# Nanobody variants against acylphosphatase

Target, acylphosphatase: MTDTGESVRARILVSGHVQGVGYRAFTCRMAASRGVTGHVENLDGGQVAVDAEGNRGVLEEFLSDLKKGPVGSRVTQVQVEWSRATGRSQAFTIKQ

Starting nanobody, numbered sequentially along the chain: DVQLVESGGGLVQPGGSLRLSCAASGFTISDYIMGWFRQAPGKEREFIGSILVKSNFTFYAVSEKGRFTISRDNSKNTLYLQMNSLRPEDTAVYYCAARDASSPSGSSDYWGQGTLVTVSS

The two are predicted to dock like this:
């Protein structure tokens, strides 16, 4: 996998019942399986933030995963801001 | 009709082990995301771990450092939770849950009725 000039960045905000249900672990494993880099973290107030980089088509599939979530979660909203990739991330990690 | 039936709970001494089973009917588990949760009296339901059944890919709560293992047997349409080194704090009703891997979030999750695990000397 390479991101030479074709990588993009998605900054994603996930709302709903998404903390305490395995959402960050799910996100990390989906990202790894698709070759997406970046990180996921819980926010105060119950949302989950995901900062992801990769090919646009791959990130759209990844967003589909995030909208589903793991069993026990309830995703009510996913907001996405697209931008140029920074190229900083080499893996996908859980912050915090 | 979709059903999940947990079994294998019971009374066990601290340090002991139990294996819980979750027998599924009305669907084939291989197309599902499945998971284990527990609820102790007076507490909110707590995530233990989940599995993408088709790929046998598991993930666990951070707090579950290696004591519990999820597995499945597709030929028996059954999910398992192996629990080792049990502590009184593990006393809870344990629930199995399933979500069709192709379903949008917010559609139905299926839950069993639970099996009680009591860890006490």
């Amino acid at each position: 996998m390479t991101d030479t000039g074709e990588s993009v960045r998605a900054r994603i905000l996930v709302s709903g019942h998404v903390q305490g249900v395995g959402y960050r672990a799910f996100t990390c494993r989906m990202a790894a399986s698709r070759g997406v880099t970046g990180h996921v973290e819980n926010l105060d107030g119950g949302q989950v933030a995901v900062d992801a980089e990769g090919n646009r088509g791959v990130l759209e599939e990844f967003l589909s995963d995030l909208k589903k979530g793991p069993v026990g979660s309830r995703v009510t909203q996913v907001q996405v801001e697209w931008s140029r990739a920074t190229g900083r991330s080499q893996a996908f990690t859980i912050k915090q | 009709d979709v059903q999940l039936v947990e079994s294998g709970g019971g009374l066990v001494q601290p340090g002991g082990s139990l294996r819980l089973s979750c027998a599924a009917s009305g669907f084939t588990i291989s197309d599902y995301i499945m998971g284990w949760f527990r609820q102790a009296p007076g507490k909110e339901r707590e995530f233990i771990g989940s599995i993408l059944v088709k790929s046998n890919f598991t993930f666990y709560a951070v707090s579950e450092k290696g004591r519990f293992t999820i597995s499945r047997d597709n030929s028996k349409n059954t999910l398992y939770l192996q629990m080792n080194s049990l502590r009184p704090e593990d006393t809870a009703v344990y629930y199995c849950a399933a979500r069709d891997a192709s379903s949008p979030s917010g559609s139905s999750d299926y839950w069993g009725q639970g099996t009680l695990v009591t860890v006490s000397s």

All structures and binding outcomes here were computational predictions, and none was measured.

1. M34H+F59Y changed binder M34, a CDR1 residue that grazed target V71, and F59, a CDR2 residue resting against target A25, F26 and P70. The variant scored level with the starting design, which remained the parent. H34 stayed peripheral, while Y59 kept A25 and F26 and exchanged P70 for target R29, suggesting that either ring could cover this helix face.

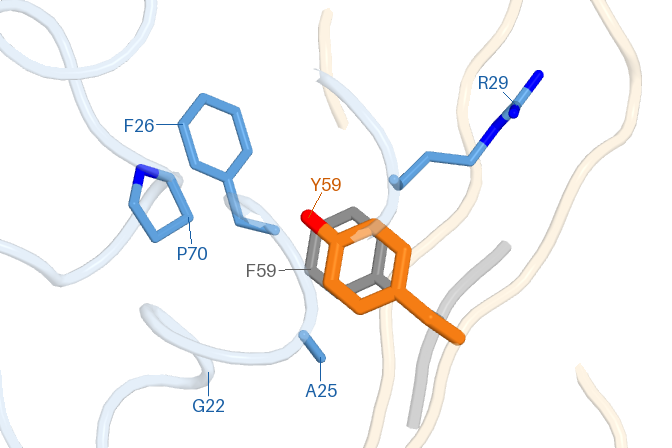
F59Y beside target A25, F26, R29 and P70, with the old side chain gray, the new one orange and target residues blue. In every panel, a dashed line is a polar contact in that particular model; the description keeps to bonds found in a majority of the models.

2. T58Q+D109N altered CDR2 T58, whose backbone hydrogen-bonded to target R29, and CDR3 D109, which lay against target V71 and hydrogen-bonded to the G72 backbone. The pair was predicted to impair binding and was dropped. The complex could not be modelled reliably. Losing the aspartate's charge may have mattered, but the two changes could not be separated.

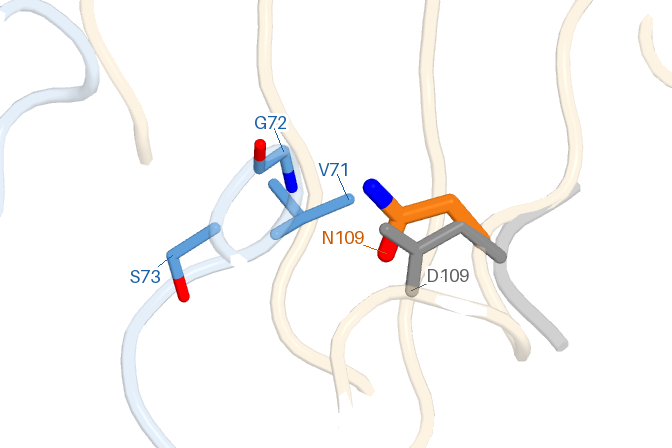
D109N, overlaid on the parent's pose, near target V71, G72 and S73.

3. I33M replaced a CDR1 isoleucine that contacted only target V71. The modelled interface improved greatly, and the variant became the parent. M33 kept V71 and also reached target F26 and P70. Its longer, unbranched side chain probably bridged the nonpolar surfaces of the target's helix and loop in a way that isoleucine could not.

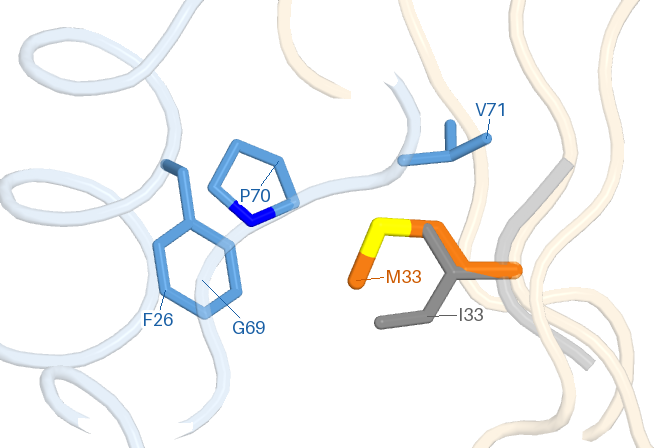
I33M among target F26, G69, P70 and V71.

4. A98L enlarged a CDR3 alanine in marginal contact with target V71. This variant scored far below the parent and was set aside. No dependable pose emerged, so the reason was uncertain, though there may have been little room for leucine at the base of CDR3.

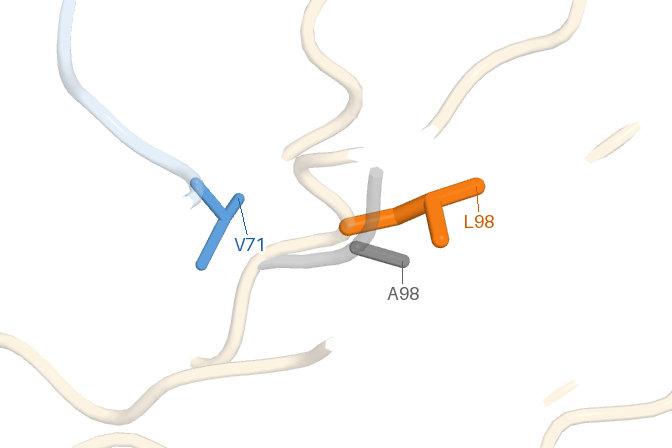
A98L, overlaid on the parent's pose, near target V71.

5. S55L+F57T changed two CDR2 residues: S55, which had no consistent target contact, and F57, which leaned on target R29. The result was a better predicted binder, and both changes were carried forward. L55 likewise found no regular partner, T57 still met R29, and binder V62 gained a contact with target I94. A small shift in the nanobody's seating was possible, but neither change could be credited alone.

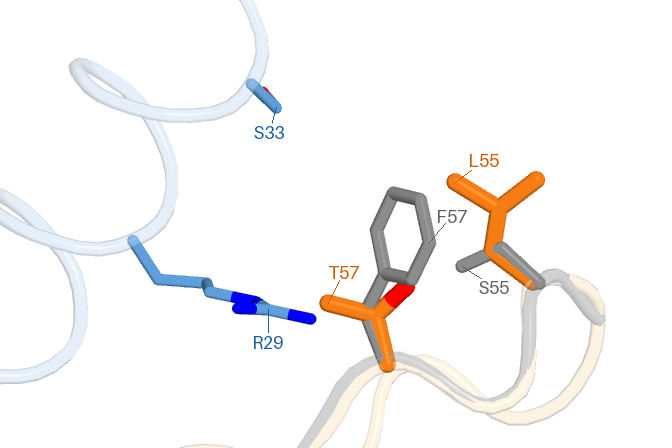
S55L+F57T with target R29 and S33.

6. D109V put a branched, nonpolar side chain in place of the CDR3 aspartate that touched target V71 and bonded to the G72 backbone. It was far inferior by the score, and D109 stayed. The variant could not be placed with confidence. Valine's side chain cannot form hydrogen bonds, so the change plausibly removed a polar anchor on the target loop.

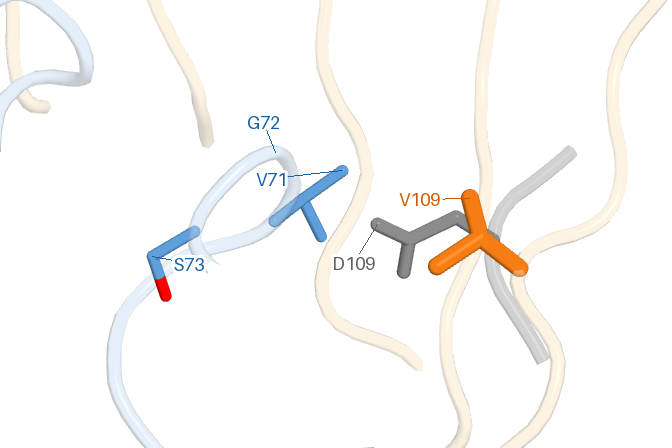
D109V next to target V71, G72 and S73.

7. G35W introduced an indole at a CDR1 glycine that only brushed target V71. Predicted binding was severely impaired, and the glycine was retained. The modelling gave no trustworthy arrangement of the two proteins. The absence of a side chain here may have left space that V71 needed.

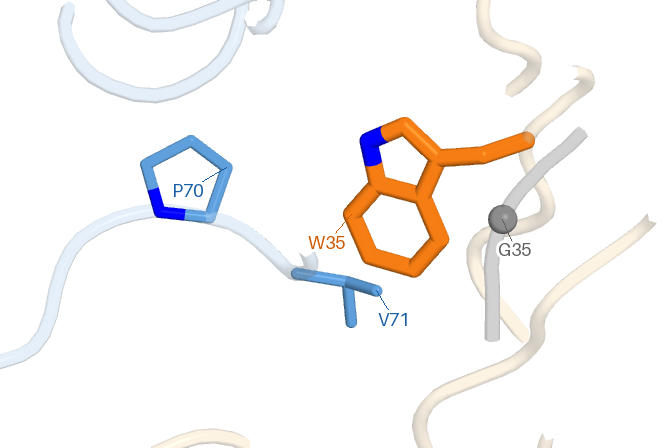
G35W near target P70 and V71.

8. T57D placed a negative charge where the binder's CDR2 threonine lay against target R29. The score was essentially unchanged, so the parent kept T57. D57 held the contact and added a salt bridge to R29, while binder F59 lost target P70. That loss, or the cost of stripping water from the charges, may have cancelled any benefit of the ion pair.

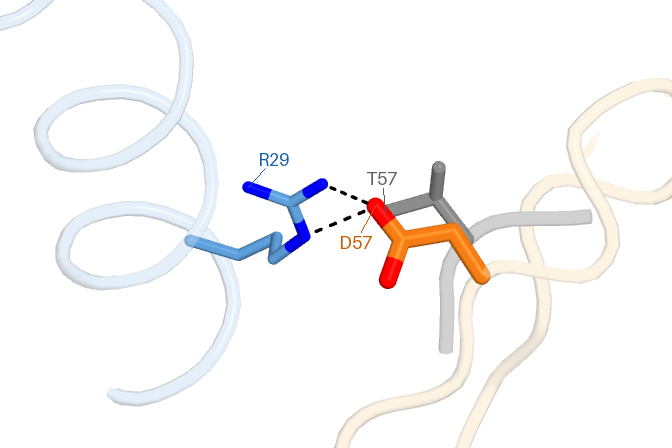
T57D alongside target R29.

9. M33I restored isoleucine at the CDR1 position where methionine spanned target F26, P70 and V71. The modelled interface deteriorated sharply, and M33 was kept. I33 only skimmed target G69 and V71, and a hydrogen bond gained between binder S105 and the target K67 backbone did not compensate. This supported the idea that methionine's reach mattered more than nonpolar character alone.

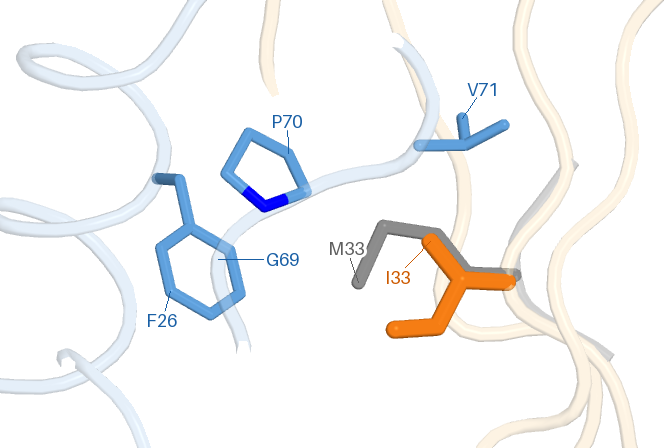
M33I facing target F26, G69, P70 and V71.

10. D109H substituted an imidazole for the binder carboxylate beside target V71 and G72. The variant was a much poorer predicted binder and was not kept. H109 touched both residues and hydrogen-bonded to the target backbone at G72 and S73. However, binder R99 lost its hydrogen bonds to the backbone of target K68 and P70, and binder F59 lost P70. The aspartate may therefore have helped position the positively charged R99, a role that local hydrogen bonding could not replace.

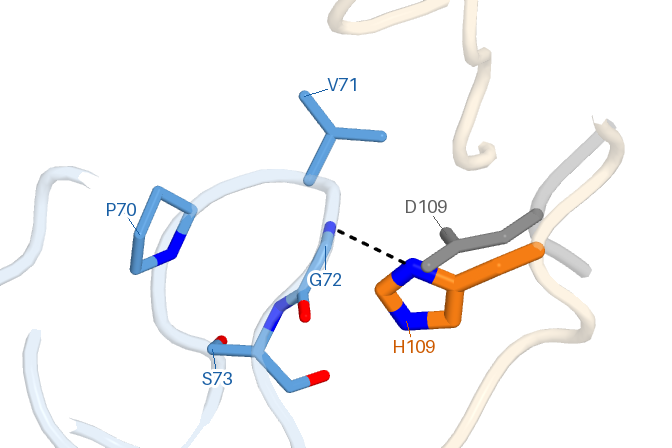
D109H with target P70, V71, G72 and S73.

11. A101W put a large aromatic group on a CDR3 position where alanine had only slight contact with target K68. It scored above the parent and took its place. W101 lay against target F26, K68 and G69 and formed a backbone hydrogen bond to K68. The indole appeared to extend the nonpolar patch that binder M33 had established around F26.

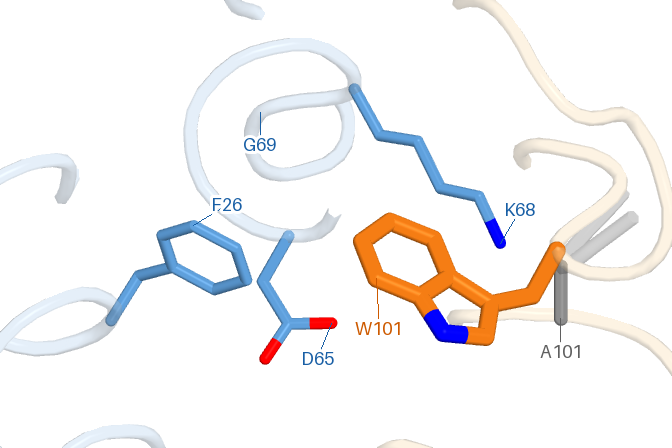
A101W beside target F26, D65, K68 and G69.

12. W101L exchanged that tryptophan, which covered target F26, K68 and G69, for a smaller aliphatic residue. By the score it was far inferior, and W101 remained. L101 preserved the backbone hydrogen bond to K68 but none of the packing, and binder F59 lost target P70. The tryptophan's advantage thus seemed to come from its broad ring.

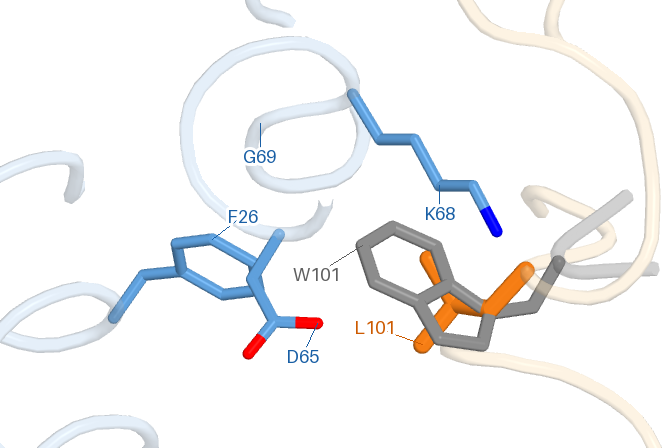
W101L near target F26, D65, K68 and G69.

13. F59E swapped the CDR2 ring lying across target A25, F26, R29 and P70 for a carboxylate. The change was predicted to impair binding greatly and was discarded. E59 retained A25 and R29 but lost F26 and P70, and binder W101 lost target G69. Even with an arginine nearby, this largely nonpolar patch apparently suited a ring much better than a charge.

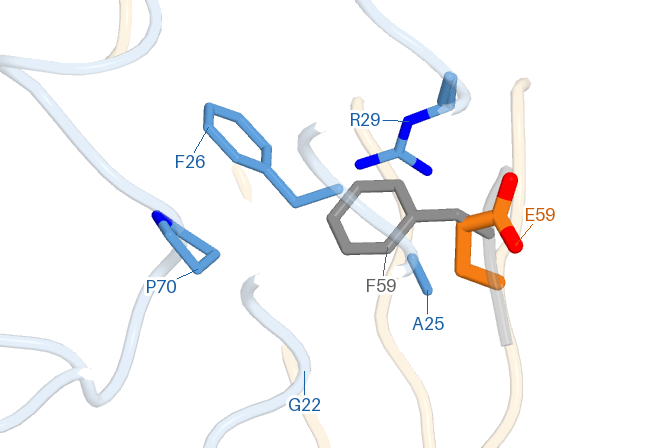
F59E among target A25, F26, R29 and P70.

14. T57Y+D109L changed the binder threonine next to target R29 and the aspartate that engaged target V71 and G72. The pair scored far below the parent, and neither change was retained. There was no reliable pose to inspect. Losing D109 could have sufficed, given the single changes there, but the tyrosine's effect was unknown.

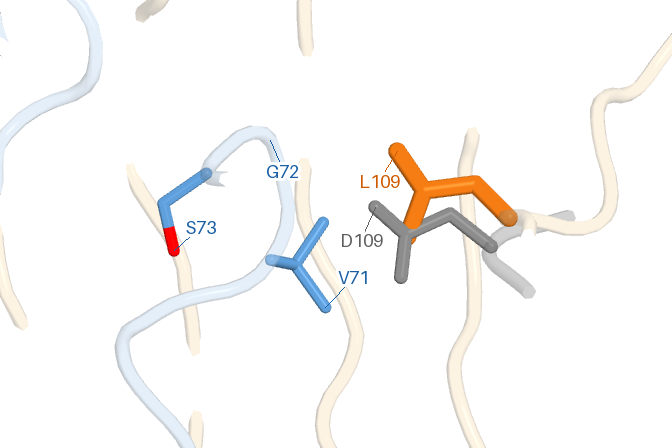
D109L next to target V71, G72 and S73.

15. M33I+W101S replaced two binder residues that shared target F26, with M33 also touching P70 and V71, and W101 touching K68 and G69. The modelled interface deteriorated greatly, and the parent stood. I33 and S101 made only glancing contacts. Binder T58 gained a backbone hydrogen bond to target R29, and binder S105 met target K68 and bonded to the V75 backbone, but these additions apparently could not replace the lost packing.

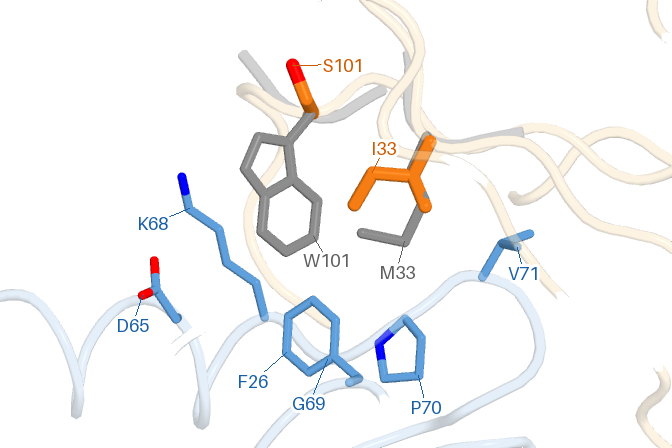
M33I+W101S with target F26, K68, G69, P70 and V71.

16. T57W+W101S added an indole at the CDR2 position contacting target R29 and removed the CDR3 indole from target F26, K68 and G69. This gave a far poorer predicted binder, which was dropped. Its placement on the target was uncertain. Loss of W101 was a likely contributor, in line with W101L, although W57 might also have interfered.

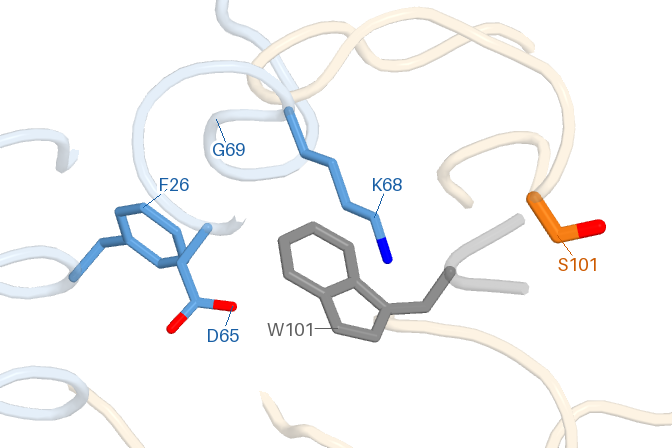
W101S, overlaid on the parent's pose, near target F26, D65, K68 and G69.

17. F59W+A98M enlarged both the CDR2 ring on target A25, F26, R29 and P70 and the CDR3 alanine at the edge of target V71. The variant was far inferior by the score and was not carried forward. W59 kept the helix contacts but lost P70, while M98 still hardly reached V71. The contacts explained little, since Y59 had also lost P70 in a neutral variant. Crowding at position 98 would have agreed with A98L, but neither change was isolated.

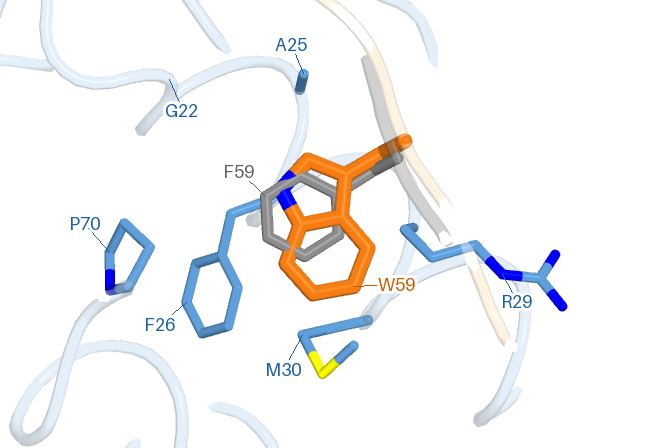
F59W facing target A25, F26, R29, M30 and P70.

18. S50F+D109M changed a CDR2 serine that lightly touched target V71, together with the CDR3 aspartate bonded to the target G72 backbone. It scored far below the parent, which was retained. F50 contacted target G22, P70 and V71, and binder T58 gained a backbone hydrogen bond to target R29. M109 kept V71 but lacked the bond to G72, while binder F59 and W101 lost target P70 and G69, respectively. Removing the aspartate probably contributed, leaving the effect of F50 alone unresolved.

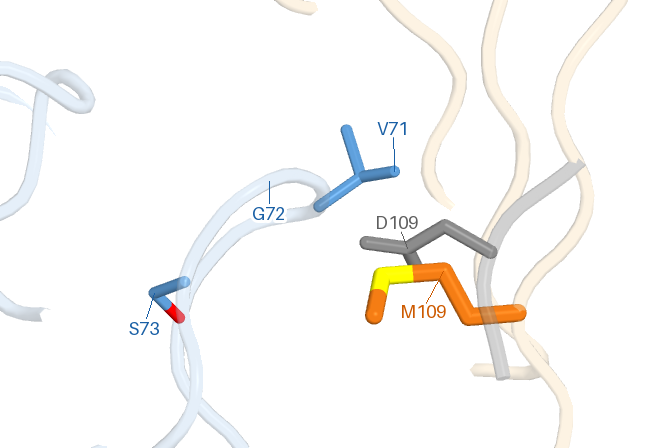
D109M beside target V71, G72 and S73.

The best design overall carried I33M+S55L+F57T+A101W. It was a far better predicted binder than the starting nanobody, and its interface was modelled with confidence.

Final nanobody: DVQLVESGGGLVQPGGSLRLSCAASGFTISDYMMGWFRQAPGKEREFIGSILVKLNTTFYAVSEKGRFTISRDNSKNTLYLQMNSLRPEDTAVYYCAARDWSSPSGSSDYWGQGTLVTVSS

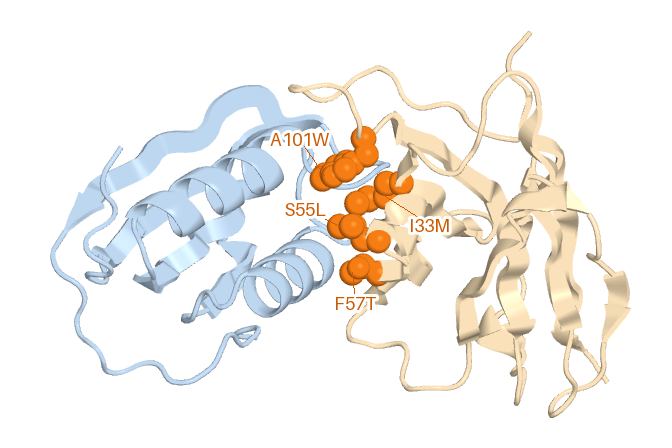
The final complex, with the target pale blue, the binder pale orange and side chains that differ from the start as orange spheres.

The predictions favored a binder that surrounded the target's P70–V71 loop and the neighboring F26 helix face with nonpolar side chains. That meant a long, flexible methionine at binder position 33, an aromatic ring at 59 and a broad tryptophan at 101. Framework residues F37, F47 and W111, never varied, added contacts with the target loops. The polar anchors were binder R99, also never varied, which hydrogen-bonded to the backbone of target K68, G69, P70 and S73, and binder D109, for which every variant with a substitute scored lower.

Binder position 57 accepted threonine or aspartate, with no predicted gain from a salt bridge to target R29. The predictions disfavored bulky residues at binder positions 35 and 98, isoleucine at 33, glutamate at 59 and smaller side chains at 101. Extra contacts elsewhere did not rescue variants that gave up the central packing or the aspartate at 109.